Target, a VOC domain-containing protein (possibly a single domain of it): MSGATVIPTLRYRDAVAAIRFLRDAFGFRELLVVPGAEGTVAHAELTHGTGMVMVSSTTDGRDGRTPFQGGPAWLYVIVDDVQAHHDRAVANGAEIVSPPKAEEYGGSSYTAADSEDNQWTFGSYRPEGW

Starting design, a 94-residue minibinder: QKLHTIEVAYTPDGEAIIRYGNHVKRFTISEDLTDYSLFILHNILSFYGFSSDVYEDDDGDKVLEAEFEASEEEAEDIYFSLAAALRVIAERRR

Modelled complex:
């Protein structure tokens, strides 16, 4: 079995809060969290099933060096029980962009925003051959 | 802005040693986690916009060397984060 070979890197202004939200609302597991200075996150790895995202704090550009400032992301995450996942997200304050619905291609999905407006679609459909 | 150098040496017997000026810290990091540790340190440096070199020294240690221009405060923040990474990795169970 092969795992995912694409690992999104996400940056948050408040990465501590974002990691808590991803854990509590979306069911991510903290694999590694490296603190940075002054309450920031230097590097974090969060897993969901066989997938992973990397998370860190944005920088303030103090020395004129501004690293990559990727825009808001939209991610698809495969989950077995879409309704249960959605209910947990709502209970933990997630903003629901699109409520759970059956999909013409099979399975169901919902879409929620995280604490800093990345969009996450959680669905039970697995793309053909995946 | 001043030139700063941070080095991390990984010995074959499972020790990681970070050096920055007069600061030296040692961690027990099993040899099979050396590449993982290097990946994380590279990633942290990249978020500050800096790169690093990795080479093997005469003692057989694998050495990551970061040389960069930054304020004293930013260099200390980077050192804190790299040392924290080594600590977190050292505490990780297999």

The site lies mainly on target strands, spanning Glu30 to Ala37, Thr40 to His43, Glu45, Met54, Ser56 and Ser57, with loop residues Thr59, Asp63, Arg65 and Phe68 alongside. The binder's first helix meets the surface around target Ala42, His43, Glu45 and Met54, while its second follows target Leu31 to Ala37. Every structure and change in binding described here is predicted, and none is measured. Each candidate is made by editing the best design so far and is compared with it.

The first candidate combines Y48D and D77F. Binder Tyr48, in the first helix, grazes target Arg65, and Asp77, in the second, rests against target Ala37. Predicted engagement of the target wanes, and the starting design is kept. No reliable bound arrangement emerges. Losing the aromatic ring at 48 or adding one at 77 could disturb the fit, but the two effects cannot be separated.

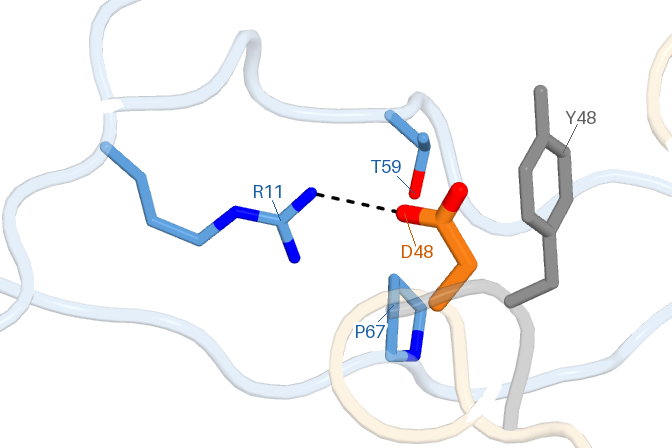
Y48D with target Arg11, Thr59 and Pro67; in close-ups the old side chain is gray, the new one orange and the target's residues blue. Each close-up shows one of several predicted models, with close polar atoms joined by dashes; the text counts only contacts that most of the models share.

The next candidate carries Y36E and F80V. Binder Tyr36, in the first helix, leans on target Glu45 and hydrogen-bonds to it, while Phe80, in the second, lies against target Pro35. The computed verdict is inconsequential, and neither edit is retained. Glu36 places a negative charge near target Glu45, Val80 makes no lasting contact, and binder Asn43 and Arg92 lose their packing. An unfavorable approach of binder Glu73 to target Glu38 also disappears, which may offset these costs.

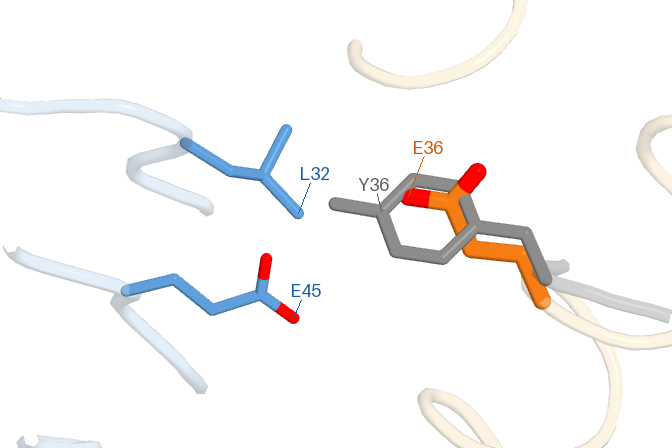
Y36E with target Leu32 and Glu45.

Q1M alters the binder's first residue, which brushes target Asp63, and F39L alters a first-helix ring that sits on target Met54. Should both be made, recognition of the target is expected to deteriorate, so they are dropped. The binder's placement becomes uncertain. Leucine may cover the methionine less well than phenylalanine does, though Q1M could equally be responsible.

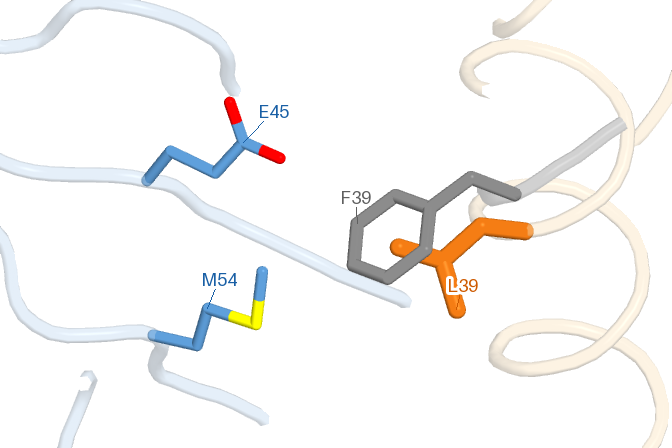
F39L with target Glu45 and Met54.

I44F is paired with E74T. Binder Ile44, in the first helix, nestles against target Val34 and Ala42, and Glu74, in the second, lies near the similarly charged target Asp63. Modelled engagement wanes sharply, and the starting design stays. No dependable pose is found. A phenyl ring may be too large for the space beside Val34 and Ala42, although the loss of Glu74 may also contribute.

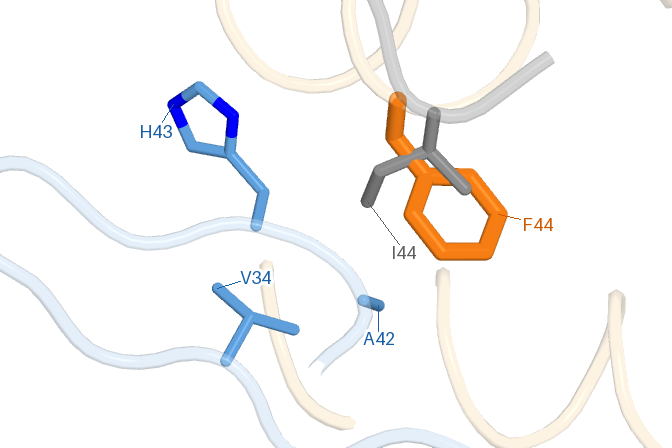
I44F with target Val34, Ala42 and His43.

Another candidate joins F50L, at a binder loop residue resting on target Arg65, with E74K, which reverses the charge near target Asp63. The predicted verdict is detrimental, and both are discarded. The model cannot place the binder with confidence. Lysine might suit Asp63, but it could also repel Arg65, and leucine lacks the flat face that phenylalanine offers an arginine.

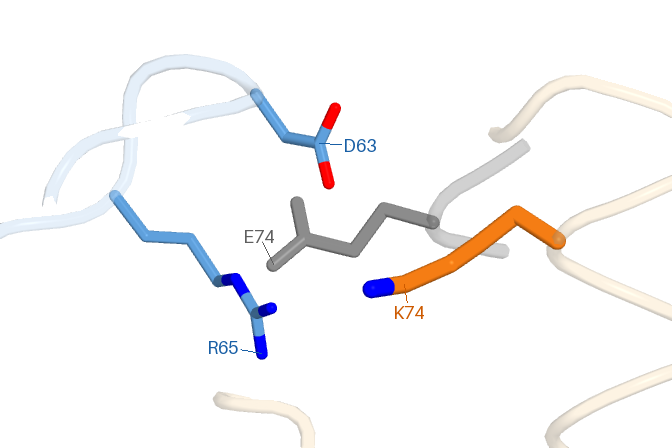
E74K with target Asp63 and Arg65.

F39I changes the binder residue over target Met54, and A85P changes a second-helix alanine touching target Val34. With both in place, recognition is predicted to continue essentially unaltered, and neither is kept. Ile39 loses steady contact, Pro85 still meets Val34, and the binder shifts. Its Phe47 leaves target Ser56 for Gly36 and Thr40, its Ser46 reaches target Phe68, and two like-charge approaches vanish. The gains and losses plausibly cancel.

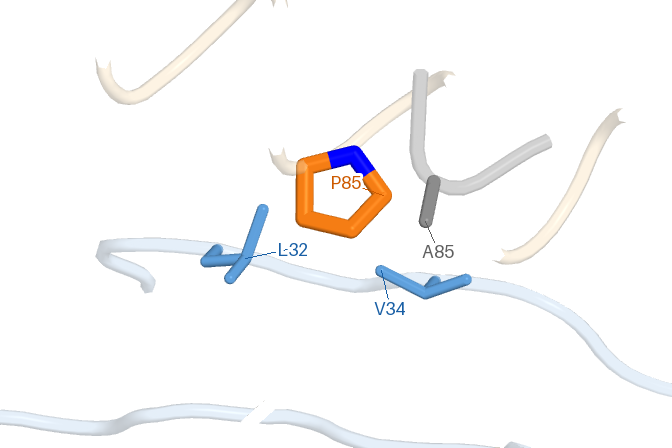
A85P with target Leu32 and Val34.

E69F replaces a binder strand residue with no consistent target contact, and F80H replaces the ring lying on target Pro35. Predicted engagement intensifies, and this candidate becomes the best design so far. Phe69 only skims target Arg65, and His80 holds no steady contact. The repulsive approach of binder Glu73 to target Glu38 is gone, but so is the packing of binder Phe47 on target Ser56 and of binder Ala84 on target Pro35. These changes do not clearly explain the gain, and neither edit can be credited alone.

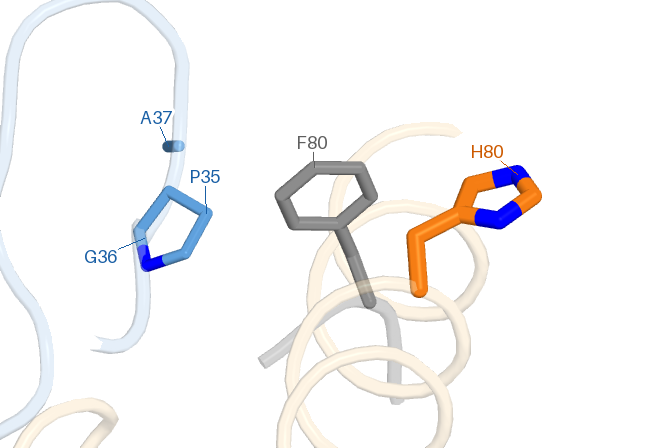
F80H with target Pro35, Gly36 and Ala37.

Y48K is tried by itself. In the updated design, binder Tyr48 hydrogen-bonds to the backbone of target Ala37, and its own backbone bonds to target Arg65. The modelled verdict is detrimental, so tyrosine stays. Lys48 makes neither bond and merely grazes Arg65. Binder Ile44 also loses target Val34, and binder Phe47 loses target Val41 and Ala42, suggesting that the tyrosine helps seat this whole stretch of helix.

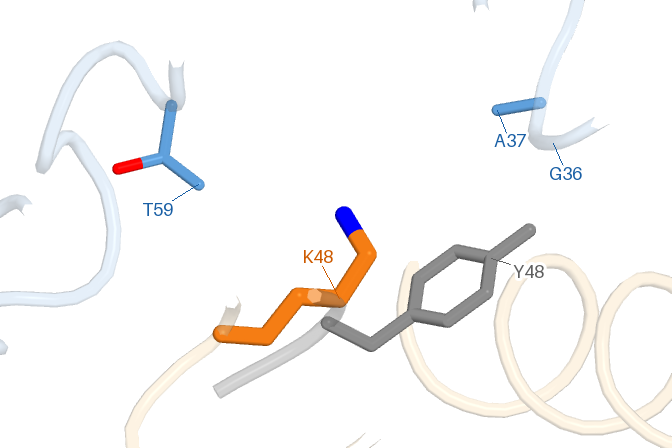
Y48K with target Gly36, Ala37 and Thr59.

I40Y comes with E74S. Binder Ile40, in the first helix, contacts target His43, and binder Glu74 now forms a salt bridge with target Arg65. Should these edits be made, recognition is expected to deteriorate greatly, and they are not adopted. No trustworthy complex is obtained. Tyrosine may crowd His43, and serine cannot preserve the salt bridge, so either edit could account for the loss.

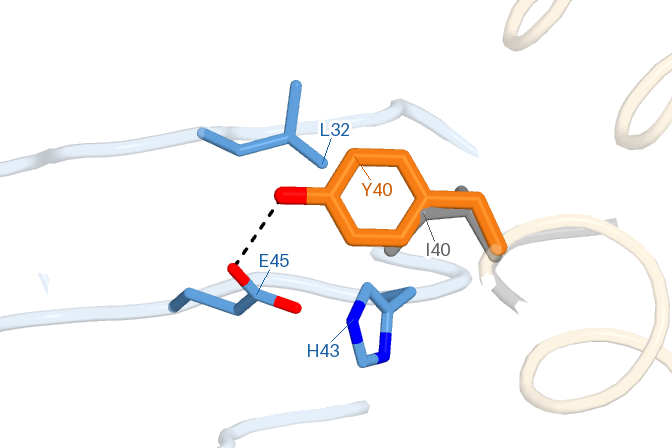
I40Y with target Leu32, His43 and Glu45.

I40V trims the same isoleucine beside target His43 by one carbon. Computed engagement persists about unchanged, and Ile40 is kept. Val40 touches both His43 and target Leu32. A compact, branched hydrocarbon side chain appears sufficient here, with the extra carbon making little difference.

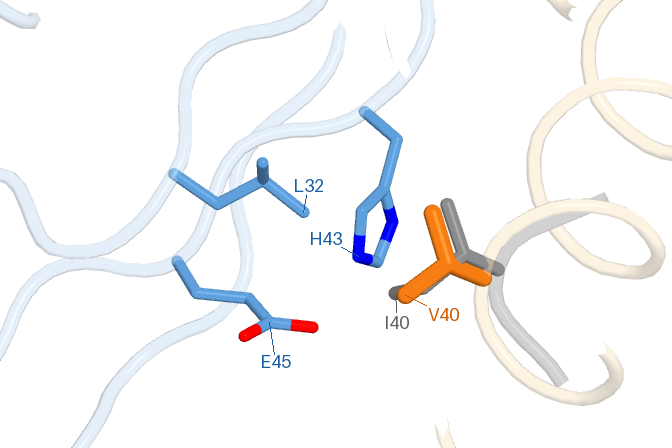
I40V with target Leu32, His43 and Glu45.

I44V similarly shortens the binder residue that meets target Val34 and Ala42. The predicted verdict is strongly beneficial, making this the best design so far. Val44 keeps both partners, while binder Ile40 regains target Leu32 and binder Ala84 regains target Pro35. The smaller side chain probably lets both helices settle against the strands. A tight space would also fit the poor result for the candidate containing I44F.

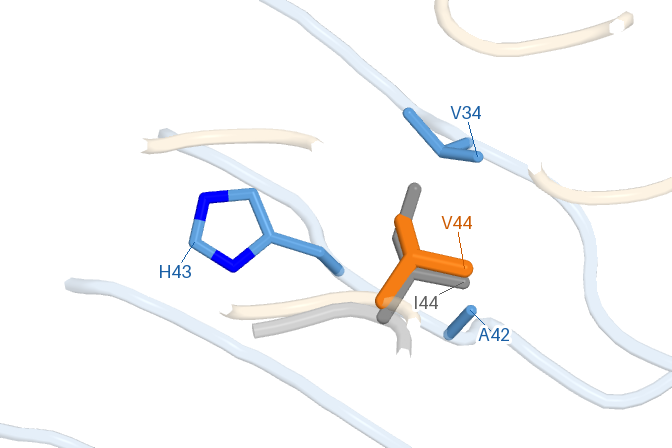
I44V with target Val34, Ala42 and His43.

The following candidate carries Y36R and R93F. Binder Tyr36 lies against target Leu32 and Glu45 and hydrogen-bonds to the latter, whereas Arg93, at the end of the second helix, has no stable partner. With these edits, recognition is predicted to improve, and both are carried forward. Arg36 forms a salt bridge with Glu45, and Phe93 covers target Leu31 and Leu32, although binder Ile40 loses Leu32 and binder Arg92 stops packing against Leu31. Charge pairing and burial of the leucines are both plausible sources of the gain.

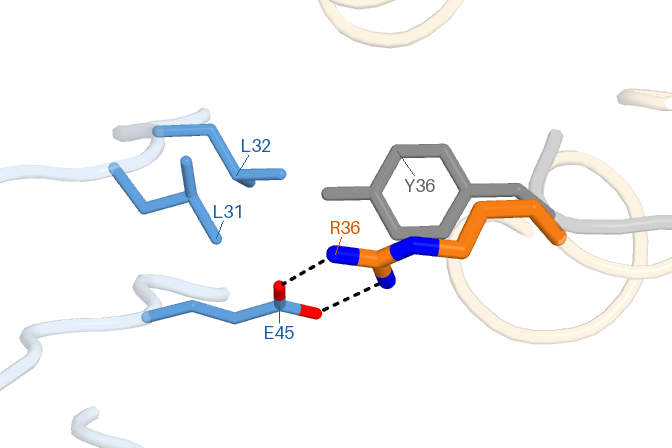
Y36R with target Leu31, Leu32 and Glu45.

E31Q and E76L remove an acidic side chain from each binder helix, neither in regular contact with the target. Modelled engagement remains much the same, and the edits are set aside. Gln31 and Leu76 find no steady partners either, which probably explains why the change matters so little.

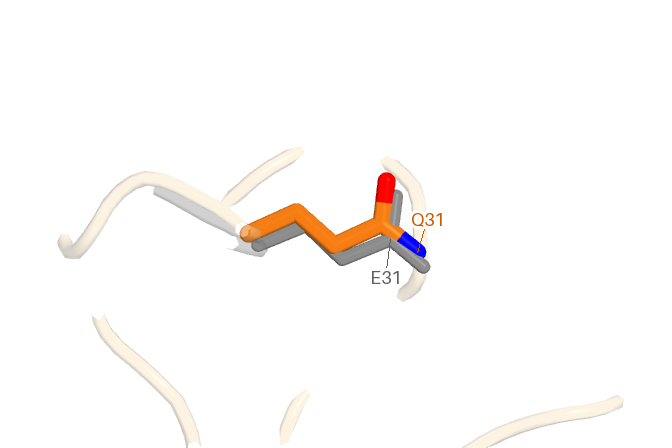
E31Q, with no target residue close enough to be drawn.

F39W enlarges the binder ring that rests on target Met54. The computed verdict is inconsequential, so Phe39 remains. Trp39 lies on the same methionine and gains no other partner. There seems to be room for the larger ring but little for it to add.

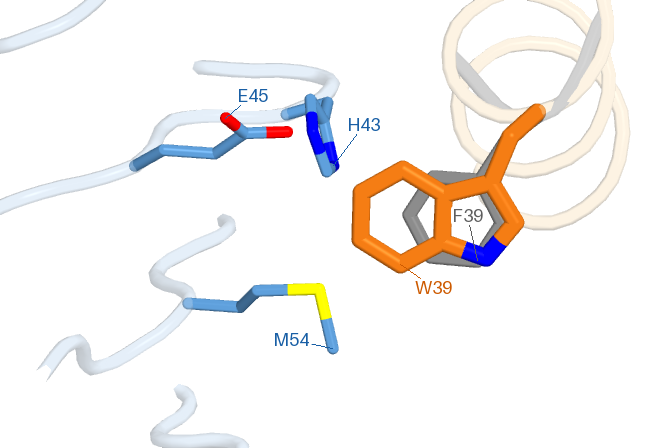
F39W with target His43, Glu45 and Met54.

R36N replaces the binder arginine paired with target Glu45. Should it be made, recognition is expected to deteriorate, and Arg36 is retained. The shorter, neutral Asn36 makes no lasting contact, and the return of binder Ile40 to target Leu32 does not compensate. The salt bridge therefore appears useful in this design, although the earlier candidate with Y36E suggests that pairing with Glu45 is not essential in every setting.

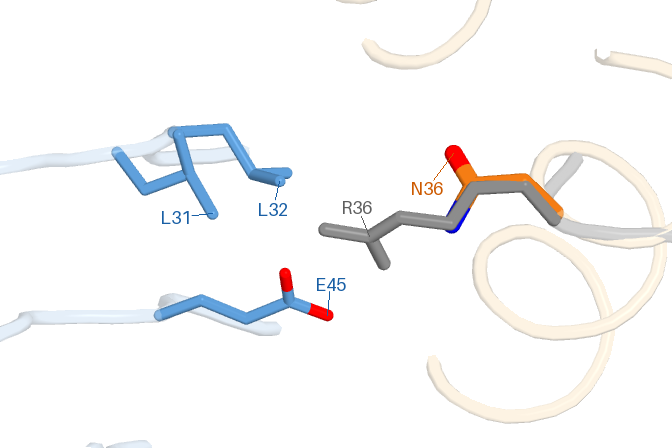
R36N with target Leu31, Leu32 and Glu45.

Y48R puts arginine in place of the binder tyrosine bonded to target Ala37 and Arg65. Predicted engagement wanes markedly, and the edit is rejected. Arg48 only brushes target Thr59 and Arg65. Binder Val44 loses target Val34, and binder Phe47 trades target Thr40 and Val41 for Ser56, while binder Ile40 picks up target Leu32. As with lysine, a flexible cation seems unable to hold the helix as tyrosine does.

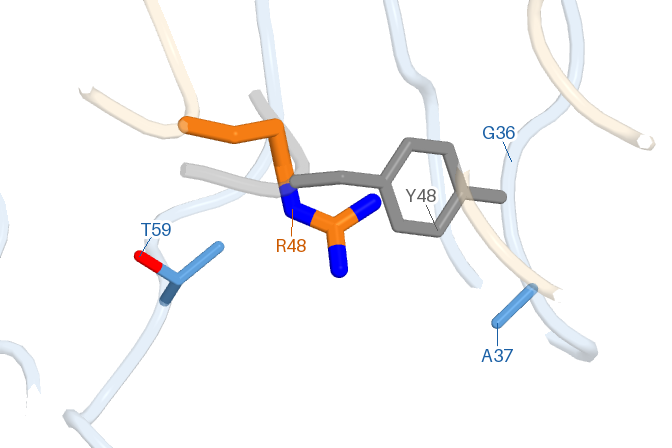
Y48R with target Gly36, Ala37 and Thr59.

Y48V offers a small, nonpolar replacement for the same doubly hydrogen-bonded tyrosine. The modelled verdict is strongly detrimental, and Tyr48 stays. Val48 has only a glancing contact with target Arg65. Binder Ile40 gains target Leu32, but binder Asp77 leaves target Ala37, and binder Ser81 loses its hydrogen bond to the backbone of target Pro35. Since an uncharged residue also fares badly, the common cause is more likely the missing ring and hydroxyl than added charge.

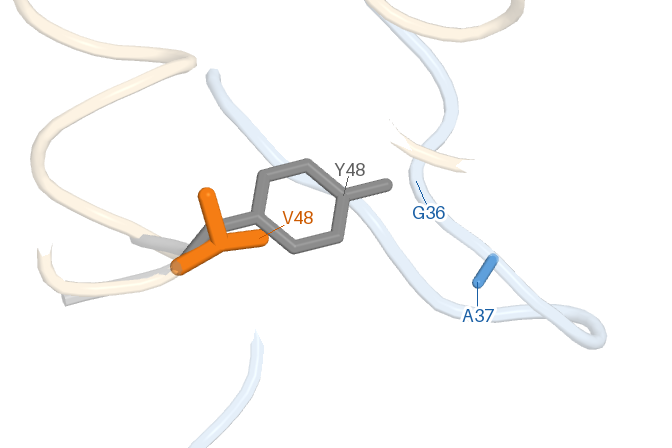
Y48V with target Gly36 and Ala37.

The best design overall carries Y36R, I44V, E69F, F80H and R93F. It is predicted to bind far better than the starting design, and its interface is modelled with confidence.

Final sequence: QKLHTIEVAYTPDGEAIIRYGNHVKRFTISEDLTDRSLFILHNVLSFYGFSSDVYEDDDGDKVLEAEFFASEEEAEDIYHSLAAALRVIAERFR

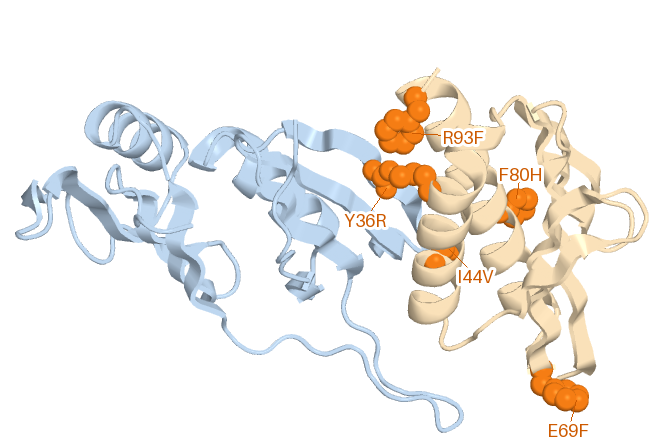
The whole final complex, with the target in pale blue, the binder in pale orange and the side chains that differ from the start as orange spheres.

For this target, the predictions favor a closely fitted first helix. Its clearest preferences are valine at binder position 44, against target Val34 and Ala42, and tyrosine at 48, bonded to target Ala37 and Arg65. Between them, binder Phe47 spreads over target Thr40 to Ala42, Ser57 and Thr59. Binder position 40 accepts isoleucine or valine beside target His43, position 39 accepts phenylalanine or tryptophan over target Met54, and position 36 does better with arginine than asparagine opposite target Glu45.

On the second helix, the favored design presents small side chains at 81, 84 and 85 to target Val34 and Pro35, with Val88 and Phe93 covering the target's Leu31 and Leu32 patch. Binder Phe50 and Glu74 engage target Arg65. Phe69 and His80 are supported only as a pair, and Phe93 only alongside Arg36.

The predictions argue most firmly against replacing binder Tyr48. They also caution against aromatic bulk at binder positions 40 and 44 and against removing Glu74, though those edits appear only in combinations.